Minibinder against the ferric uptake regulation protein from Acinetobacter

The target is the ferric uptake regulation protein from Acinetobacter; the sequence used may be one domain of it.

Target sequence: MESNNLEEVVLNILKKAKMRATLPRIHVVQTLIEADKEITAYEIERKVAQKNSKNVYISTIYSSLRALEMAGVIQRFKIGDQQAYYSIKKQNGSIRLYCEECEKTYLLDNDNIEKDILDISKTRNISIKSFSVFIQIKCEECMEKKQN

Starting minibinder: NEELREELADLIEMEEDLRFVVAEFLDDNPGLSPRRRRRLARQMLRQQRENFREAYEELEELLERAGERRLLREAEEVKEEFEEEIEELEEEYQ

In silico complex, binder last:
């Protein structure tokens, strides 16, 4: 039941993006929706392989990610020399926290911040197509540990 | 024949994105020796060549059955562009 609902959600996402619903694209989007955090292409490949009876080349994953990114379904971000991470693109943009010490990423769900960013277009002659805000932090777990 | 145009658009994207896909893959494997980096790139290119060939053959068959001669010619042009670019990349990572 729940997997059927997820598949319908994914198909609707791809339809709204005017993308063909190829099996790799469906599996990549399913994987990203199921994740609570941003994940790497290798993590996506591993999880897609679990869903698929056929072997899936890593190149198929990267091609799917590229197509999905260009269509605005997902977003890619990279911090310095680390591997790129992927997630479902939030409508208009995303705000994320990254802890440098434990390397965990958290999605910040804050409608007020999103609204303020989008309102920039109301005071300037511009059209905002998307945004990505990345905030480097020291998380609560790391703050509770003694640094000395 | 909107569906066939969508498949052609996917084929065009595969050709246009080829170099970018390779670059993103290599970016996710930092710290490799030049030799290992070339080996990974060649592996990605082989897989991209196979993915393109499979998509092209499927589209070619559908276009022939539909009698879509203009779209078939467009697909053949995309194939030529893909083959030129992928050969260039294969030489780059030789």
């Amino acid at each position: 039941m729940e997997s059927n609902n997820l598949e319908e959600v994914v198909l609707n996402i791809l339809k709204k993006a005017k993308m063909r619903a190829t099996l790799p694209r469906i599996h990549v989007v399913q994987t990203l929706i199921e994740a609570d955090k941003e994940i790497t292409a290798y993590e996506i490949e591993r999880k897609v392989a679990q869903k698929n009876s056929k072997n899936v080349y890593i190149s198929t994953i990267y091609s799917s990610l590229r197509a999905l990114e260009m269509a605005g379904v997902i977003q890619r971000f990279k911090i310095g020399d680390q591997q790129a991470y992927y997630s479902i693109k939030k409508q208009n943009g995303s705000i994320r926290l990254y802890c440098e010490e434990c390397e965990k990423t958290y999605l910040l769900d804050n409608d007020n911040i999103e609204k303020d960013i989008l309102d920039i277009s109301k005071t300037r002659n511009i059209s905002i197509k998307s945004f990505s805000v990345f905030i480097q932090i020291k998380c609560e777990e790391c703050m509770e540990k003694k640094q000395n | 024949n909107e569906e066939l145009r969508e498949e052609l658009a996917d084929l065009i994207e595969m050709e246009e994105d080829l170099r970018f896909v390779v670059a993103e893959f290599l970016d996710d494997n930092p710290g490799l020796s030049p030799r290992r980096r070339r080996r990974l790139a060649r592996q990605m290119l082989r897989q991209q060549r196979e993915n393109f060939r499979e998509a092209y053959e499927e589209l070619e068959e559908l276009l022939e059955r539909a009698g879509e001669r203009r779209l078939l010619r467009e697909a053949e042009e995309v194939k030529e562009e893909f083959e030129e670019e992928i050969e260039e990349l294969e030489e780059e990572y030789q």

All structures and all changes in binding described here are computed; none has been measured.

The first variant carries two replacements in helix 1 of the binder, Glu7Gln and Asp28Met. In the starting design, Glu7 lies against the target's Arg20. Asp28 sits against Tyr62 and Gln83, its side chain hydrogen-bonds Tyr62 and the backbone of Ala84, and its own backbone hydrogen-bonds Gln83. The pair is strongly disfavored by the calculation, so the starting design remains the running best. The model finds no placement it trusts, so there are no new contacts to read. Both replacements remove a negative charge, and Met cannot replace Asp28's side-chain hydrogen bonds, which may contribute; the two effects cannot be separated.

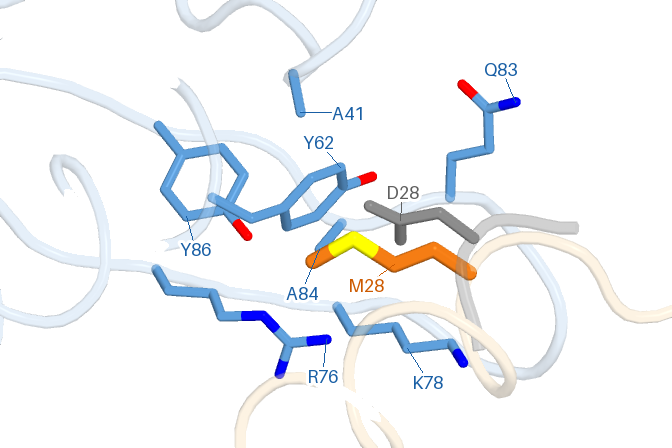
Asp28Met laid onto the earlier design's pose, with the old side chain in gray, the new one in orange and target residues including Tyr62, Gln83 and Ala84 in blue. Dashes in these pictures mark polar contacts in a single prediction; the text goes by what most predictions agree on, which may be fewer bonds.

The next variant combines Asp28Asn with Gln47Tyr. Gln47, in helix 2, lies against the target's Tyr57 and Ser59 and hydrogen-bonds both the side chain and the backbone of Ser59. Against the running best, this pair is predicted to diminish binding severely, and it is dropped. Asn28 keeps only the hydrogen bond to the backbone of Ala84, while Tyr47 rests on Ile58 and loses its bonds to Ser59. Binder residue Glu24 gains a hydrogen bond to Tyr86, which evidently does not compensate. The lost polar contacts are a likely cause, though either replacement could be the main one.

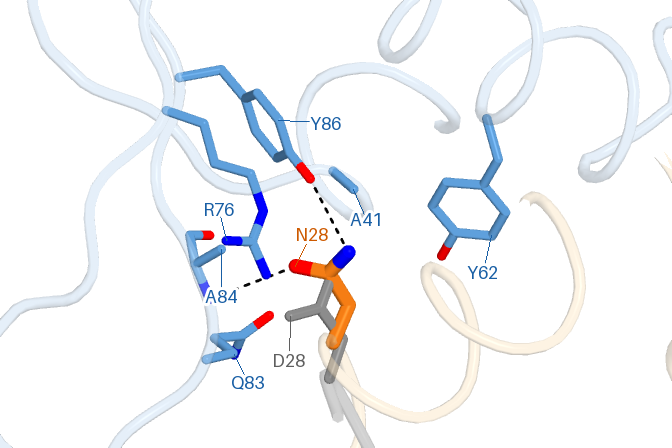
Asp28Asn, shown with target residues including Tyr62, Gln83 and Ala84.

Glu6Met is a single replacement near the start of helix 1, where Glu6 lies against the target's Arg20. Predicted affinity increases, and this variant becomes the running best. Met6 still covers Arg20 and now also touches Met19. A plausible reason is that a greasy side chain suits Met19 better than a charged one does.

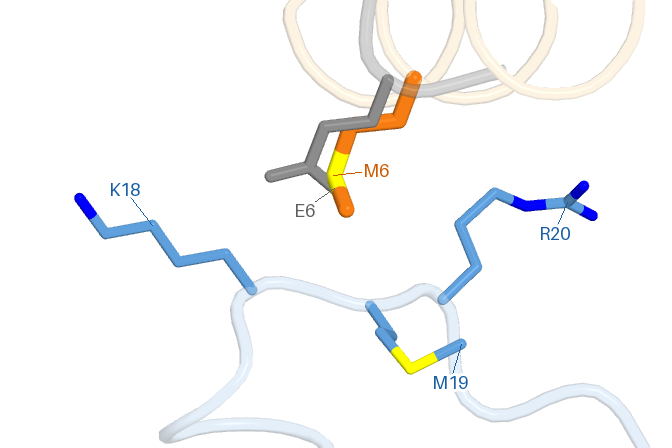
Glu6Met, shown with target residues Lys18, Met19 and Arg20.

Asp17Ala and Met44Arg come together next. In helix 1, Asp17 forms a salt bridge with the target's Arg66 and lies against it; in helix 2, Met44 sits on Ser59. The pair is computed to be highly unfavorable, and the running best stands. Again the model offers no reliable placement. Ala17 cannot form the salt bridge, and Arg44 puts a charge where a greasy residue sat; either could be responsible.

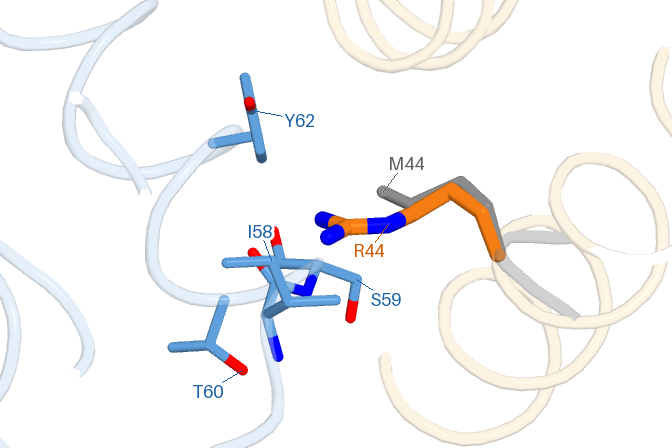
Met44Arg laid onto the earlier design's pose, shown with target residues Ile58, Ser59, Thr60 and Tyr62.

Another pair is Glu13Gln in helix 1 and Gln48Tyr in helix 2. Glu13 forms a salt bridge with the target's Arg25 and touches Ala67. Gln48 lies against Ser59, hydrogen-bonds its backbone, and also hydrogen-bonds Ser63. The variant is expected to enhance affinity and becomes the running best, with both replacements carried forward. The direct contacts do not explain this: Gln13 only grazes Met70, and Tyr48 makes light contact with Ser59 and Ser63. Elsewhere, Glu24 now touches Tyr62, and Met44 reaches Ile58. Which replacement helps is unknown.

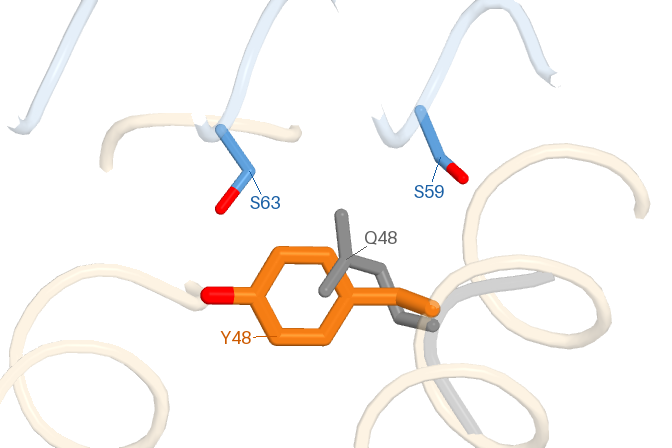
Gln48Tyr, shown with target residues Ser59 and Ser63.

Asn51Thr changes a helix 2 residue that hydrogen-bonds the target's Ser59 and Thr60. The calculation sees next to no difference from the running best, which is kept. Thr51 has only faint contact with Tyr57, Ser59 and Thr60. Those hydrogen bonds seem to add little to the predicted binding.

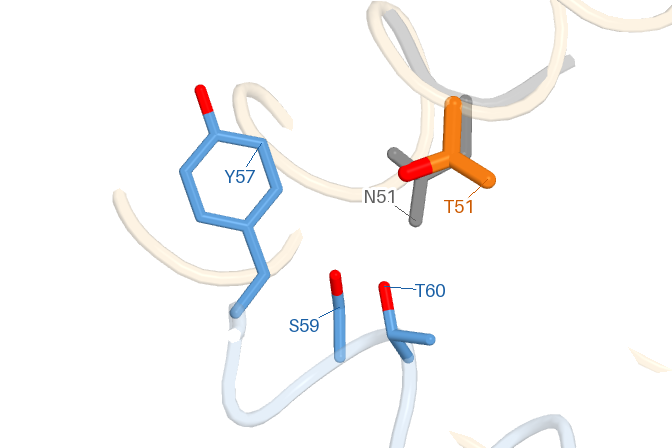
Asn51Thr, shown with target residues Tyr57, Ser59 and Thr60.

One position earlier, Glu50Tyr replaces a residue that lies against the target's Tyr57. Predicted affinity hardly moves, and the running best is unchanged. Tyr50 covers the same Tyr57, so the added aromatic surface apparently brings no new partner.

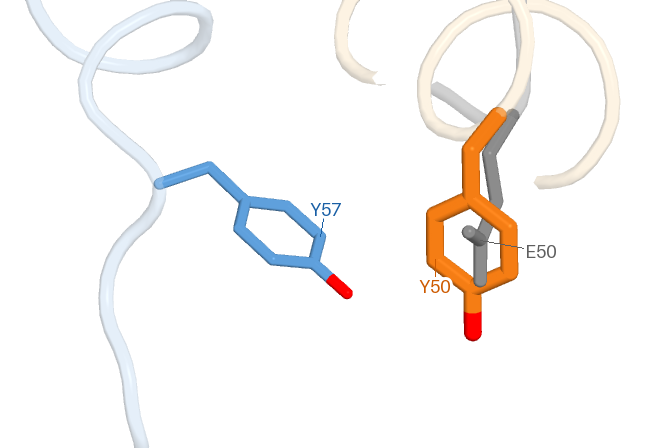
Glu50Tyr, shown with target residue Tyr57.

Met6Asp and Tyr48His alter two residues introduced earlier: Met6, which covers Met19 and Arg20, and Tyr48, which lightly touches Ser59 and Ser63. Together they are predicted to diminish binding, so neither is kept. Asp6 still lies against Arg20 but loses Met19, whereas His48 gains a hydrogen bond to Ser63. Glu24 also loses its salt bridge with Arg66, and Met44 its contact with Ile58. Loss of greasy contact at position 6 may matter, but the pair does not isolate it.

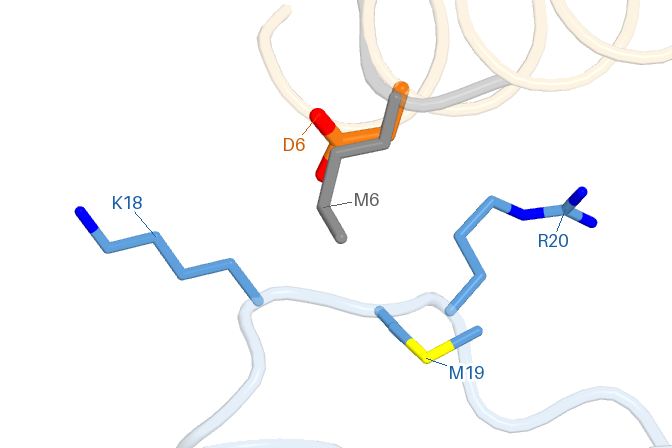
Met6Asp, shown with target residues Lys18, Met19 and Arg20.

Glu7Arg and Asp28Glu are both in helix 1. Glu7 lies against Arg20, while Asp28 holds its hydrogen bonds around Tyr62, Gln83 and Ala84. This variant is strongly disfavored by the calculation, and the running best stays. Arg7 brings a positive charge close to the target's Arg20, a likely source of repulsion. Glu28 retains a hydrogen bond to the backbone of Ala84 and forms one to Gln83, but loses the one to Tyr62. How much each replacement costs is unclear.

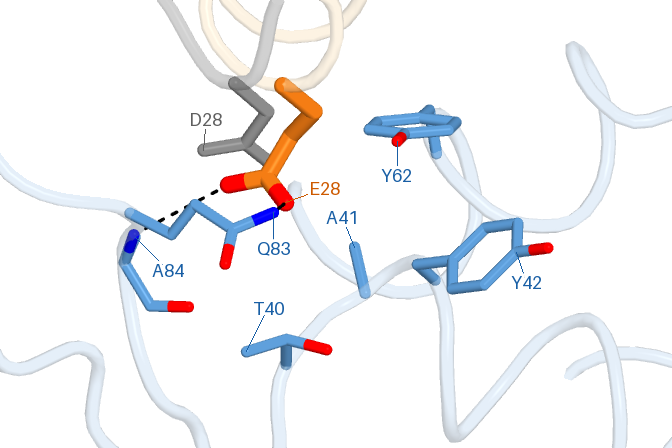
Asp28Glu, shown with target residues including Ala41, Tyr62, Gln83 and Ala84.

Asp28Ser changes that same helix 1 position alone. It is computed to be unfavorable, so Asp28 stays in the running best. Ser28 keeps its contact and hydrogen bond with Tyr62 but loses those with Gln83 and Ala84. Nearby, Glu24 loses its salt bridge with Arg66, while Asp27 gains one with Lys78. The smaller, uncharged side chain probably cannot hold the whole set of contacts.

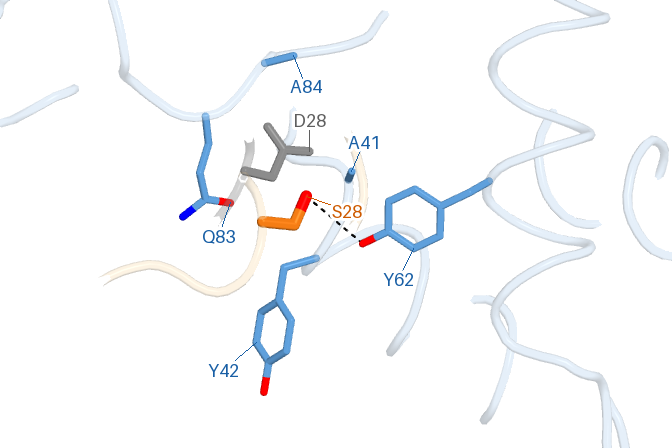
Asp28Ser, shown with target residues including Tyr62, Gln83 and Ala84.

The following variant joins Met6Tyr to Asp17Glu. Met6 covers Met19 and Arg20; Asp17 lies against Arg66 and forms a salt bridge with it. The pair is expected to reduce affinity and is not carried forward. Tyr6 keeps Arg20 but loses Met19, while Glu17 preserves both of Asp17's interactions. The contacts therefore point towards position 6, perhaps because the bulkier ring fits less well beside Met19, though the pairing leaves doubt.

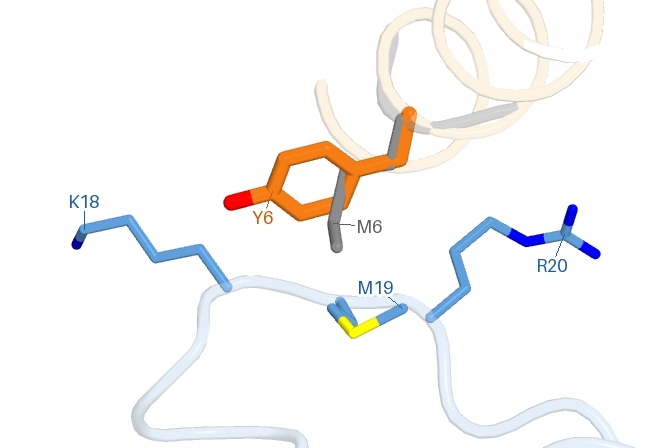
Met6Tyr, shown with target residues Lys18, Met19 and Arg20.

Glu24Asp shortens a helix 1 side chain that touches the target's Tyr62 and Arg76, forms salt bridges with Arg66 and Arg76, and lies close to the like-charged Glu69. The change is computed to be nearly neutral, and the running best is retained. Asp24 keeps Tyr62 and the Arg76 salt bridge but loses the one with Arg66. Keeping the negative charge may be enough here.

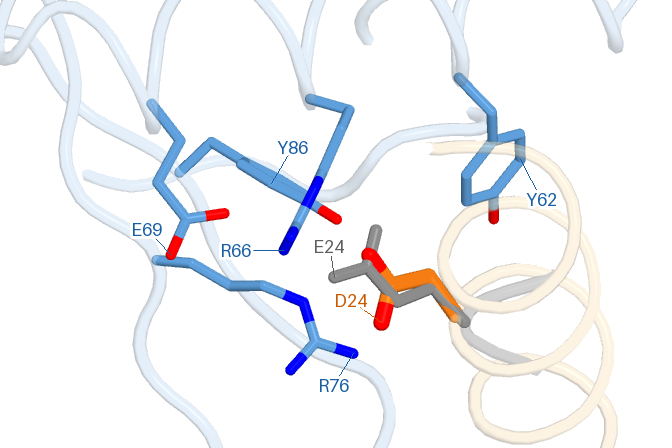
Glu24Asp, shown with target residues Tyr62, Arg66, Glu69, Arg76 and Tyr86.

Met6Gln and Met44Lys each replace a greasy residue with a polar or charged one. Met6 covers Met19 and Arg20; Met44 covers Ile58 and Ser59. Predicted affinity decreases sharply, and both Met residues stay. The model gives no dependable arrangement to inspect. Loss of greasy contact at both places is a reasonable suspicion, without showing which matters more.

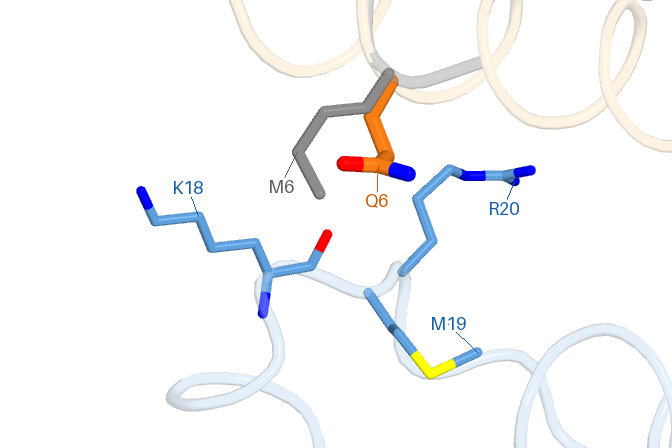
Met6Gln laid onto the earlier design's pose, shown with target residues Lys18, Met19 and Arg20.

Asp10Tyr removes a helix 1 residue that forms salt bridges with the target's Arg20 and Arg25. On its own, the replacement is disfavored by the calculation, and Asp10 is kept. Tyr10 lies against Arg20, Thr22 and Arg25. Glu7 and Glu58 gain salt bridges with Arg20, but Met6 loses both Met19 and Arg20. An aromatic ring probably does not make up for the negative charge between two arginines.

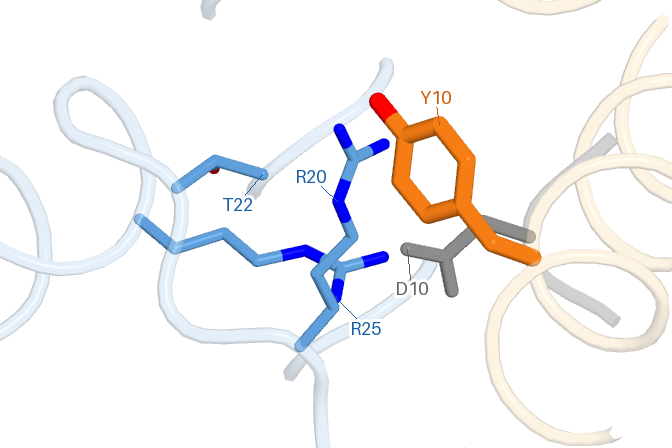
Asp10Tyr, shown with target residues Arg20, Thr22 and Arg25.

Glu7Gln returns, now paired with Asp10Thr. Glu7 lies against Arg20, and Asp10 bridges Arg20 and Arg25. The variant is predicted to diminish binding drastically, leaving the running best in place. No trustworthy placement emerges. Two negative charges near the arginines are lost at once, which is a likely factor, but their shares cannot be divided.

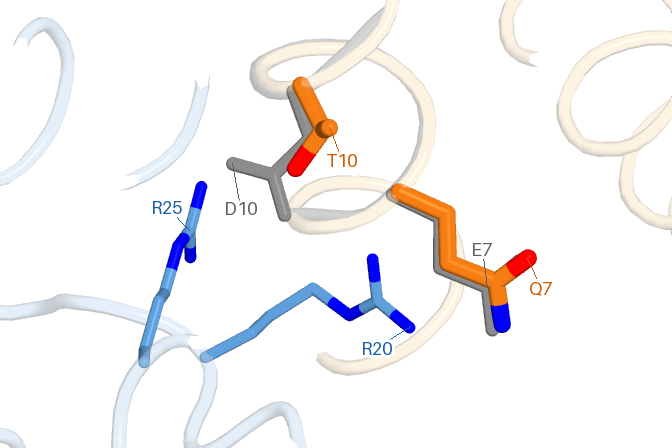
Glu7Gln and Asp10Thr laid onto the earlier design's pose, shown with target residues Arg20 and Arg25.

Glu24Ile and Phe25Ile are neighbors in helix 1. Glu24 touches Tyr62 and forms salt bridges with Arg66 and Arg76; Phe25 lies against Ile58 and Tyr62. Together they are computed to be unfavorable, and both original residues remain. Each Ile touches only Tyr62. Asp27 gains salt bridges with Arg76 and Lys78, but Asn51 loses its hydrogen bond to Ser59. The lost charge and the lost aromatic ring are both plausible causes.

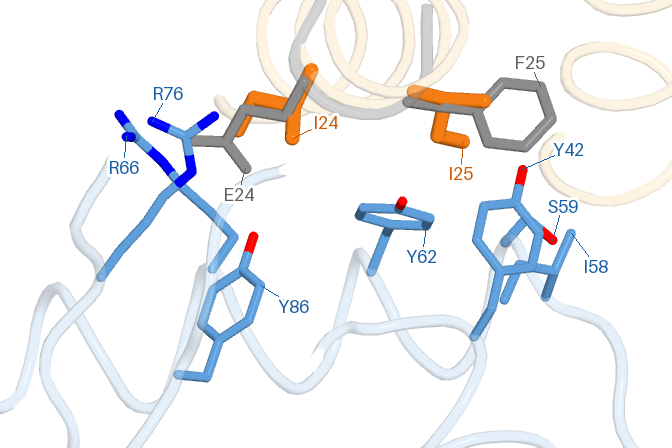
Glu24Ile and Phe25Ile, shown with target residues including Ile58, Tyr62, Arg66 and Arg76.

Glu7Met and Met44Phe pair a helix 1 replacement with one in helix 2. Glu7 lies against Arg20; Met44 covers Ile58 and Ser59. The variant is predicted to boost binding and becomes the running best, with both replacements kept. Met7 still covers Arg20, and Phe44 holds Ile58 and Ser59 while adding Tyr62. The larger aromatic surface at position 44 may help, but the gain cannot be assigned to either replacement alone.

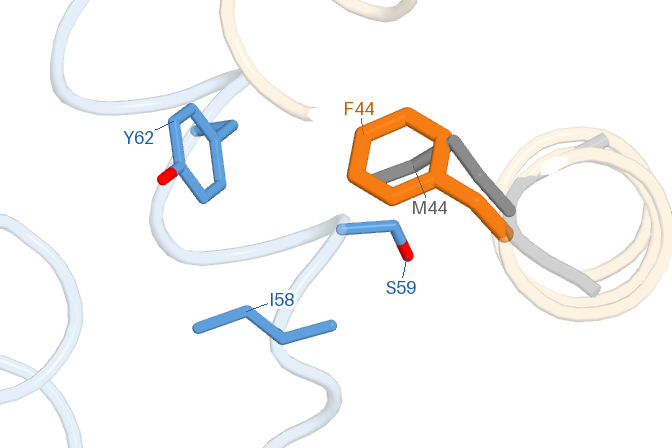
Met44Phe, shown with target residues Ile58, Ser59 and Tyr62.

This is the best design overall, with a confidently modelled interface and predicted binding far better than the start. It carries Glu6Met, Glu7Met, Glu13Gln, Met44Phe and Gln48Tyr.

Best design: NEELRMMLADLIQMEEDLRFVVAEFLDDNPGLSPRRRRRLARQFLRQYRENFREAYEELEELLERAGERRLLREAEEVKEEFEEEIEELEEEYQ

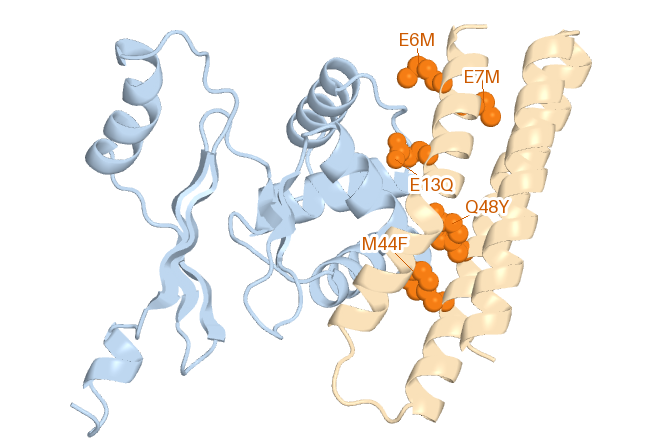
The whole complex, with the target in pale blue, the binder in pale orange and the side chains that differ from the start as orange spheres.

The predictions favor a binder whose helix 1 brings negative charge to the target's arginines. Asp10 serves Arg20 and Arg25, and its loss alone is predicted to hurt. Asp17 serves Arg66, where Glu makes the same contacts. Position 24 tolerates Asp or Glu beside Arg76; Ile there is disfavored, though only tried with Phe25Ile. Asp28 needs its compact, charged side chain near Tyr62, Gln83 and Ala84: Ser alone is worse, and Met, Asn and Glu all fail in pairs.

Greasy side chains are favored in two places. Met at position 6 covers Met19 and Arg20, while Asp, Tyr and Gln fare worse in pairs. At position 44, facing Ile58, Ser59 and Tyr62, Phe appears in the best design, and variants with Arg or Lys fail badly. Position 7 is less settled: Met is accepted alongside Phe44, whereas Gln and Arg appear only in failing pairs. Positive charge is best avoided there, close to Arg20.

In helix 2, Gln47 is worth keeping for its bonds to Ser59, though its only replacement, Tyr, came with a change at Asp28. Tyr48 is favored, but without a clear contact-based reason. Positions 50 and 51 leave more freedom, since Glu50Tyr and Asn51Thr each change little in the prediction.